# Side-chain replacements in a minibinder against a PIN domain-containing protein

The target is a PIN domain-containing protein from Thermoprotei.

Target sequence: MIAVADTSFLIDWVRYSKRDLIFKLFDLIYLPDSVFNEVRNERTLLWIAQGLENNNLAIYPELPQIREEALRLVYETRRLPIRAVDYPEAYCVVIGKVEGYTVLTENGGAVALVNYYKDYKDVKVMRALEVLIQLHNKGLITDIKYEIEEYSKQTGHKFSSKDLSGYGLI

Starting binder sequence: SEEERYRRFARKNSAAYETMRDRLERVIASDASPQERRKARQFLRLLDREFENGDERPFLIILAFAQKVVERNQ

Predicted complex (target, then binder):
């Protein structure tokens, strides 16, 4: 599988002690230029530098056609009764549509976007929760409830009771 | 001052920066694979950014990984 990640996913995930297990799930994770330019902290920079060096990560370029569609989505979603999306997240979603990559995001606007638009309904979106579940299904983590708790502790991320219940985890 | 702190950083690190910058540019201009040339471009962007920021620890981290990239393509 190949993915594209936005900043909302990345900044949490790099704080997880088992963060490198994601490269057992995805052969390559793209970071758009805009996501790369948002990175400010040393921990994230170190993980990105290591990932680039060992070919686990790559930068996805700014392409005019993708940029144009992402800007359209930003404009249109602000006029809808759904959570707004910003350009960096919209750009990842459009990459997901065009390339068939999994979109790694925690952004509620990105999730709302793919659920609202018919043309985007086939875009696969995964949050940290779905990534942890997939790692468990592949036998890479043993105790999913333990790892969900550890992820929350290490990242400060709070999983919604609705989402956990939907997966039978509570 | 902030300006004096940057000048001290730059004085200490500019030789290593310029040397590594030149080495990365040679990989980019070489007959290395498209993947390795792309990686060198990405590290060149990181090296330039961290030198401009003037924070020594992030700069030295990027320098160390850039060193690995250029050594692979000697």
């Amino acid at each position: 599988m190949i993915a594209v990640a936005d900043t909302s996913f990345l900044i949490d995930w790099v704080r997880y002690s088992k963060r490198d297990l994601i490269f057992k799930l995805f052969d390559l994770i793209y970071l758009p230029d805009s996501v790369f330019n948002e990175v400010r902290n040393e921990r994230t920079l170190l993980w990105i530098a290591q990932g680039l060096e060992n070919n686990n990560l790559a930068i996805y370029p700014e392409l005019p056609q993708i940029r144009e569609e992402a800007l359209r989505l930003v404009y249109e979603t602000r006029r809808l009764p759904i959570r707004a999306v910003d350009y960096p997240e919209a750009y990842c979603v459009v990459i997901g549509k065009v390339e068939g990559y999994t979109v790694l995001t925690e952004n509620g606007g990105a999730v709302a976007l793919v659920n609202y638009y018919k043309d985007y309904k086939d875009v696969k979106v995964m949050r940290a929760l779905e990534v942890l579940i997939q790692l468990h299904n592949k036998g890479l983590i043993t105790d999913i409830k333990y790892e969900i708790e550890e992820y929350s502790k290490q990242t400060g991320h709070k999983f919604s009771s609705k989402d956990l219940s939907g997966y039978g985890l509570i | 001052s902030e300006e004096e702190r940057y000048r001290r950083f730059a004085r200490k690190n500019s030789a290593a920066y310029e040397t590594m910058r030149d080495r990365l540019e040679r990989v980019i201009a070489s007959d290395a694979s498209p993947q390795e040339r792309r990686k060198a471009r990405q590290f060149l962007r990181l090296l330039d950014r961290e030198f401009e920021n003037g924070d020594e620890r992030p700069f030295l981290i990027i320098l160390a990984f850039a060193q690995k990239v250029v050594e692979r393509n000697q």

All structures and binding outcomes described here are computed predictions, not measurements.

## 1. V69L

V69, in helix 3 of the binder, only grazes target E53. Replacing it with leucine is predicted to diminish binding.

L69 makes no stable contact with the target. Binder K39 loses its hydrogen bond to target N55 and binder K68 stops packing against target E53, although binder R49 gains a hydrogen bond to the backbone of target D33. The larger side chain may unsettle its neighbours while adding nothing itself. The starting design is retained.

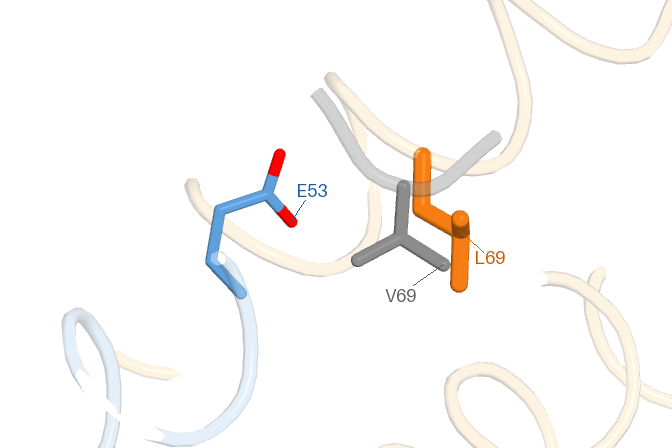
V69L beside target E53, with the old side chain in gray, the new one in orange and the target residue in blue. In every panel, a dashed line is a polar contact in that particular model; the text counts only contacts that most of the models share.

## 2. R45F

In the starting design, R45 of helix 2 forms a salt bridge with target D33. Phenylalanine at this position is predicted to boost binding.

F45 lies against target D33, F36 and I59, and binder Q42 gains a hydrogen bond to the backbone of target I59. Binder K39 loses its bond to target N55, and binder K68 its packing with target E53. Covering hydrophobic side chains with an aromatic ring is probably worth more here than the salt bridge. This variant becomes the best design so far.

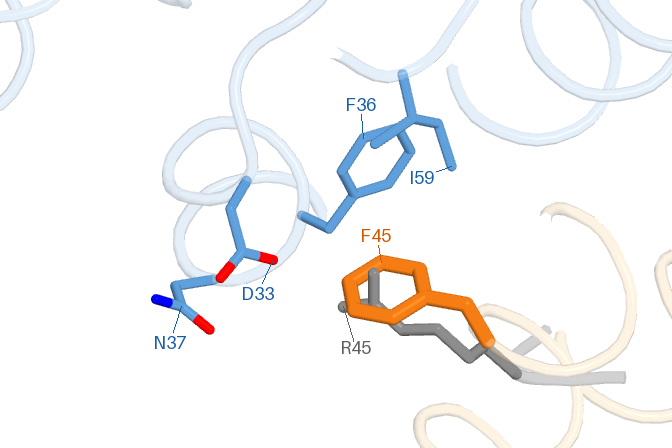
R45F with target D33, F36, N37 and I59.

## 3. R49E

One turn further along helix 2, binder R49 pairs with the charge of target D33, rests on target F36 and hydrogen-bonds to target N37. The replacement with glutamate is predicted to diminish binding sharply.

E49 keeps only a faint contact with target N37. Beyond removing the arginine's interactions, it places a negative charge near target D33, and that repulsion is a likely cause of the large effect. R49 stays.

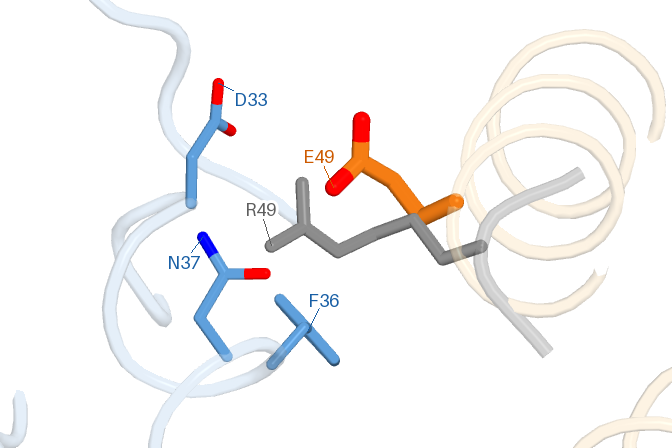
R49E with target D33, F36 and N37.

## 4. R49F+N53D

This variant changes two helix 2 residues: R49, which contacts target D33, F36 and N37, and N53, which just reaches target R40. Predicted binding is about the same as for the best design so far.

F49 packs against target F36 and N37, and D53 forms a salt bridge with target R40, while binder F65 loses contact with target L46. Gains and losses may cancel, but the effects of the two replacements cannot be separated. Neither is carried forward.

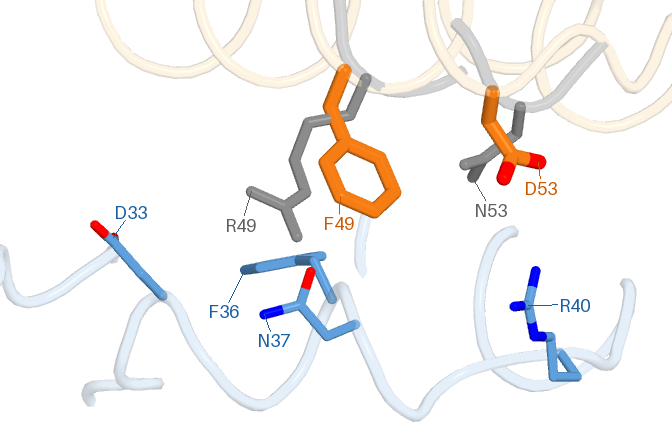
R49F+N53D with target D33, F36, N37 and R40.

## 5. K39H+Q42L

Binder K39 lies against target E53, and binder Q42 against target I59. Each of these helix 2 residues also hydrogen-bonds to its partner's backbone. Together, the replacements are predicted to diminish binding greatly.

The variant cannot be placed reliably on the target, so its new contacts are unknown. Histidine has less reach than lysine, and a leucine side chain cannot form hydrogen bonds, so loss of the links to the target backbone is a plausible explanation. Both replacements are dropped.

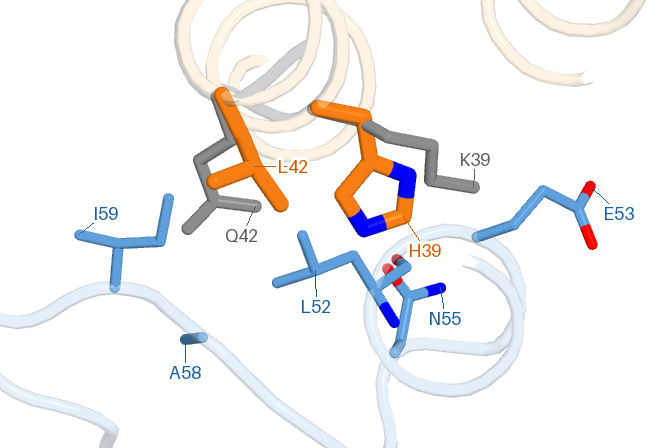
K39H+Q42L, superimposed on the earlier design's pose, with target L52, E53, N55, A58 and I59.

## 6. N53R

Binder N53, in helix 2, has only marginal contact with target R40. An arginine in its place is predicted to boost binding.

R53 hydrogen-bonds to the backbone of target F36 and packs along target R40, even though this brings two positive charges close together. The long side chain's reach and packing apparently outweigh the repulsion. The best design so far now carries R45F+N53R.

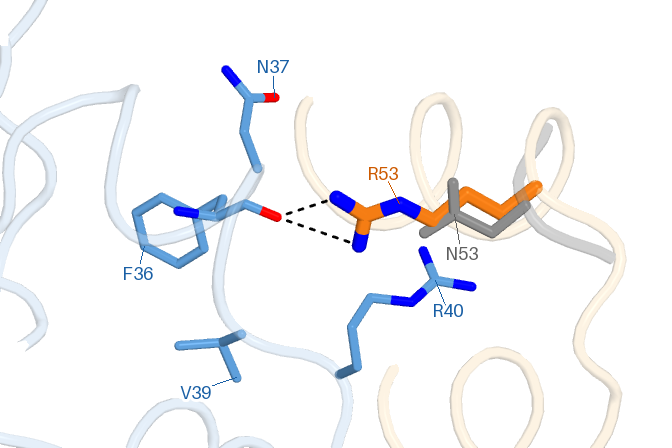
N53R with target F36, N37, V39 and R40.

## 7. P58G+K68A

In helix 3 of the binder, P58 packs against target L45, and K68 brushes target E53. The paired replacement is predicted to boost binding.

G58 hardly reaches target L45, and A68 has no persistent target contact. The gains appear in helix 2, where binder Q42 picks up packing with target L52, and binder F45 with target D33 and F36, relative to variant 6. Removing the rigid proline may let the helices settle better, but the lysine replacement could also be responsible. Both join R45F+N53R in the best design so far.

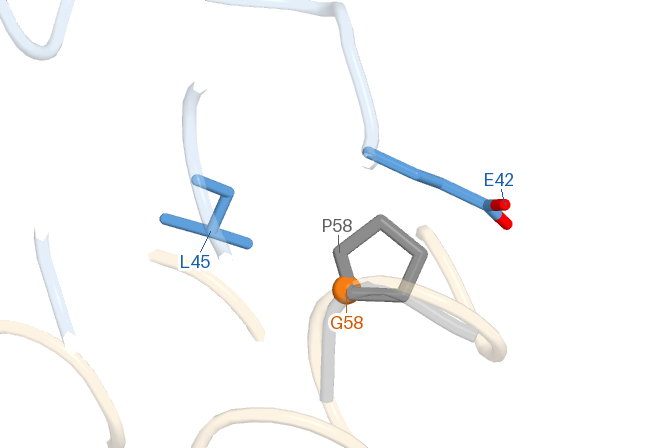
P58G with target E42 and L45.

## 8. T19E+R49L

Binder T19, in helix 1, makes no lasting contact with the target, while R49 in helix 2 now rests on target F36 and hydrogen-bonds to target N37. Replacing both leaves predicted binding essentially unchanged.

E19 likewise stays out of contact. L49 retains the packing with target F36 but not the hydrogen bond, and binder L46 loses contact with target I59. The bond to target N37 therefore seems dispensable. Neither replacement is kept.

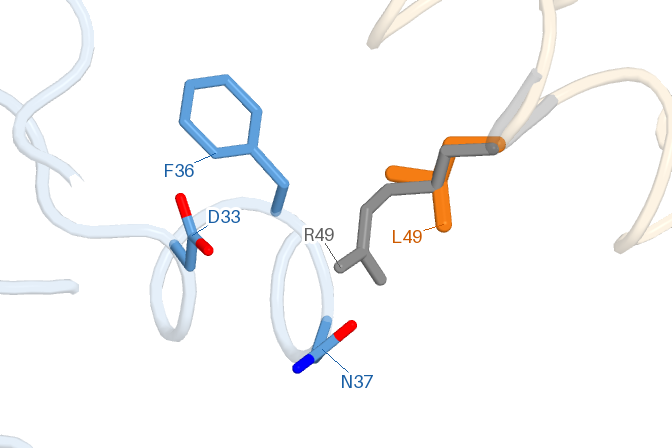
R49L with target D33, F36 and N37.

## 9. R49I

Here binder R49, with its contacts to target F36 and N37, is replaced alone. No appreciable change in binding is predicted.

I49 only skims target F36, so even close packing appears optional at this position. The tolerance of an uncharged side chain supports the inference that the penalty for R49E comes mainly from its negative charge. The best design so far keeps R49.

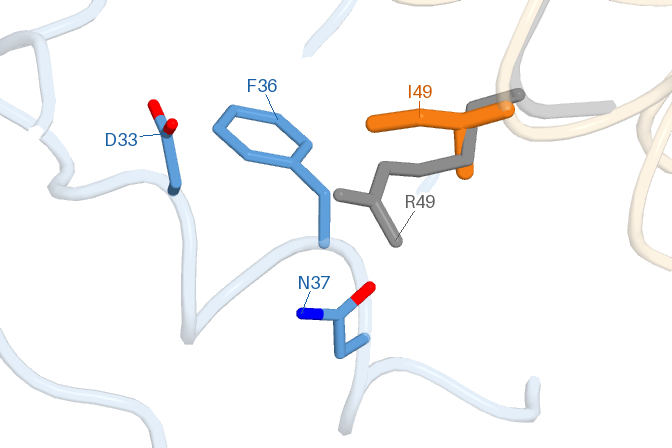
R49I with target D33, F36 and N37.

## 10. Q35T

Q35, in helix 2 of the binder, sits against target N55. With threonine there, binding is predicted to stay about level.

The shorter T35 makes only slight contact with target N55. Since loosening this contact has little effect, it probably contributes little to the interface. Q35 is retained.

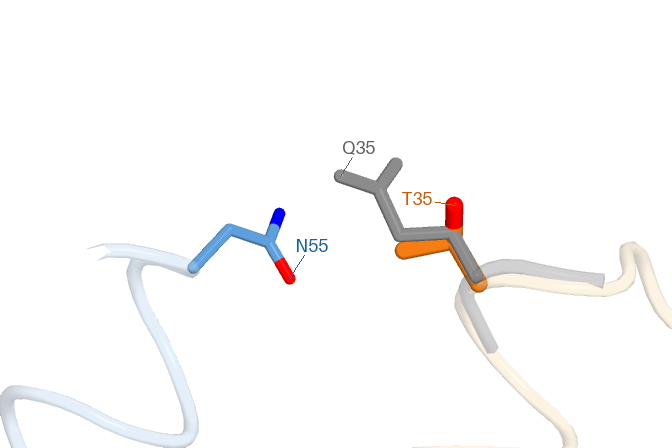
Q35T with target N55.

## 11. R57P

Binder R57, in helix 3, both packs against target E42 and forms a salt bridge with it. Proline is predicted neither to boost nor to diminish binding noticeably.

P57 preserves the packing with target E42 without the charge pairing. Salt bridges on protein surfaces compete with water and often give little net benefit, which may be the case here. The replacement is not carried forward.

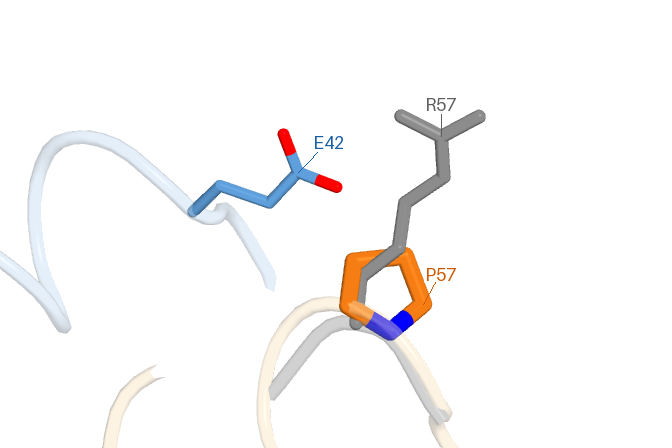
R57P with target E42.

## 12. Q42L

In the best design so far, Q42 of helix 2 fits against target L52 and I59 and hydrogen-bonds to the backbone of the latter. Leucine is predicted to diminish binding strongly.

L42 packs only against target I59. The losses spread along the helix: binder F43 parts from target L52, binder F45 from target D33, and binder L46 from target I59. The glutamine's hydrogen bond likely holds helix 2 where its neighbours can pack well. This replacement alone could account for the result of variant 5, leaving the effect of K39H unresolved. Q42 stays.

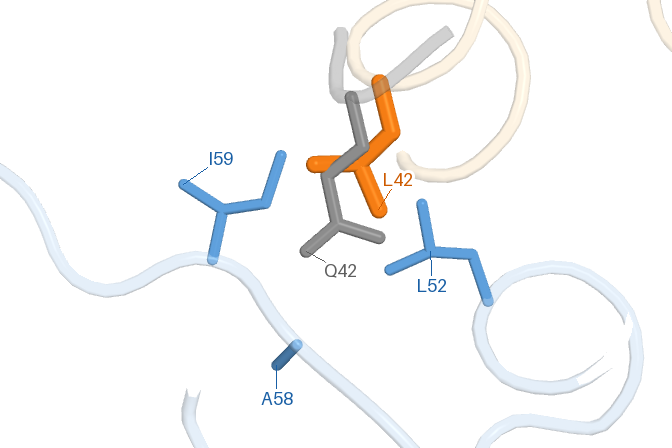
Q42L with target L52, A58 and I59.

## 13. Q42L+F45R

This variant replaces binder Q42, which contacts target L52 and I59, and restores the starting arginine at binder F45, which covers target D33, F36 and I59. The combination is predicted to diminish binding by a wide margin.

The binder adopts a different pose, with L42 against target A49 and E53, and R45 in a salt bridge with target E53. Without the backbone hydrogen bond and the aromatic ring, helix 2 probably loses its hold around target I59, and the new contacts do not appear to compensate. The variant is set aside.

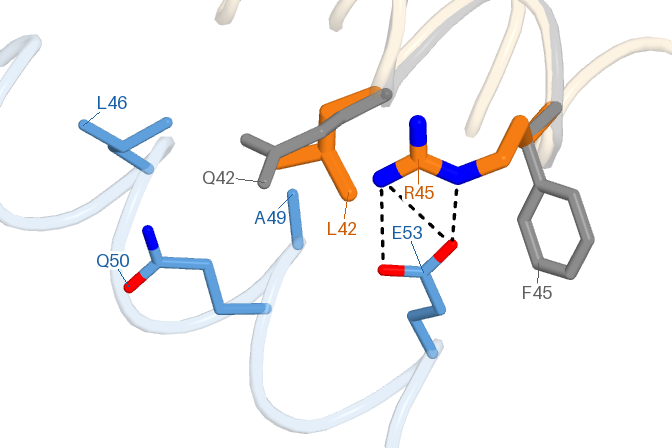
Q42L+F45R, with the old binder superimposed on the new pose, beside target L46, A49, Q50 and E53.

## 14. G58N

G58, in helix 3 of the binder, is in only glancing contact with target L45. Predicted binding holds steady when it becomes asparagine.

N58 packs against target L45 and hydrogen-bonds to the backbone of target R40. These added contacts do not explain the lack of a gain, though the result suggests that glycine itself is not required. G58 remains.

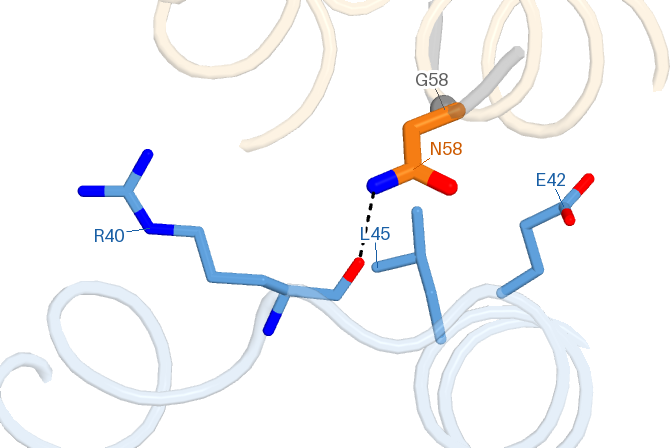
G58N with target R40, E42 and L45.

## 15. T19E+Q35L

Binder T19 in helix 1 has no regular partner on the target, and Q35 in helix 2 lies against target N55. The two replacements together are predicted to leave binding much as it is.

E19 again forms no stable contact, and L35 takes over the packing with target N55. As with Q35T, position 35 seems to have little need for the glutamine amide. Neither replacement is adopted.

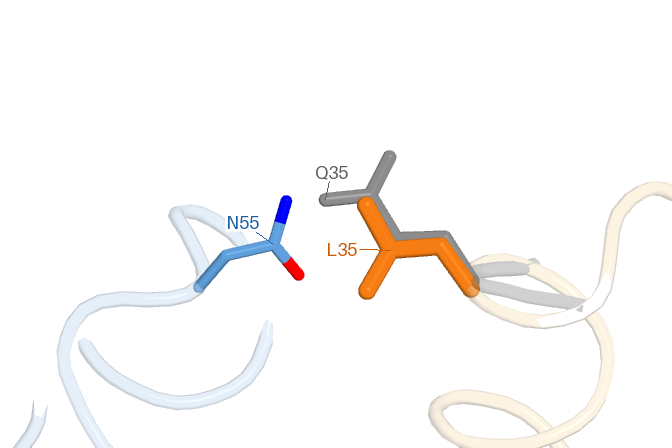
Q35L with target N55.

## The final design

The best design overall is variant 7, which carries R45F+N53R+P58G+K68A. These replacements are predicted to boost binding greatly over the starting design, and the interface is modelled with confidence.

Final binder sequence: SEEERYRRFARKNSAAYETMRDRLERVIASDASPQERRKARQFLFLLDREFERGDERGFLIILAFAQAVVERNQ

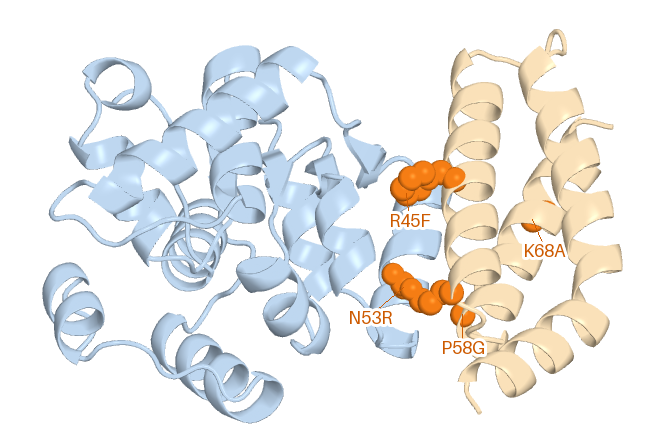
The final complex, with the target in pale blue, the binder in pale orange and the side chains that differ from the start as orange spheres.

## What the target wants from a binder

The predictions favor a helix 2 that combines hydrophobic packing with hydrogen bonds to the target backbone. Glutamine at binder position 42 bonds to the backbone of target I59, and phenylalanine at 45 covers target F36 and I59. Arginine at 53 reaches the backbone of target F36 and V39 despite the nearby target R40. Around them, binder F43 packs against target A49, L52 and E53, binder L46 against target F36 and I59, and binder K39 bonds to the backbone of target E53.

In helix 3, the hydrophobic binder residues I61, I62 and F65 cover the target helix that bears L45, L46 and A49, and binder R72 pairs with target E53. Like binder K39, F43 and L46, these residues are not tested individually, so their roles rest on modelled contacts. P58G+K68A is favored as a pair, with asparagine serving about as well at 58. Binder positions 35 and 57 accept the replacements tried, and position 49 accepts arginine or a hydrophobic side chain.

The predictions weigh most heavily against leucine at binder position 42 and glutamate at 49, near target D33. They also disfavor arginine in place of phenylalanine at 45 and leucine in place of valine at 69.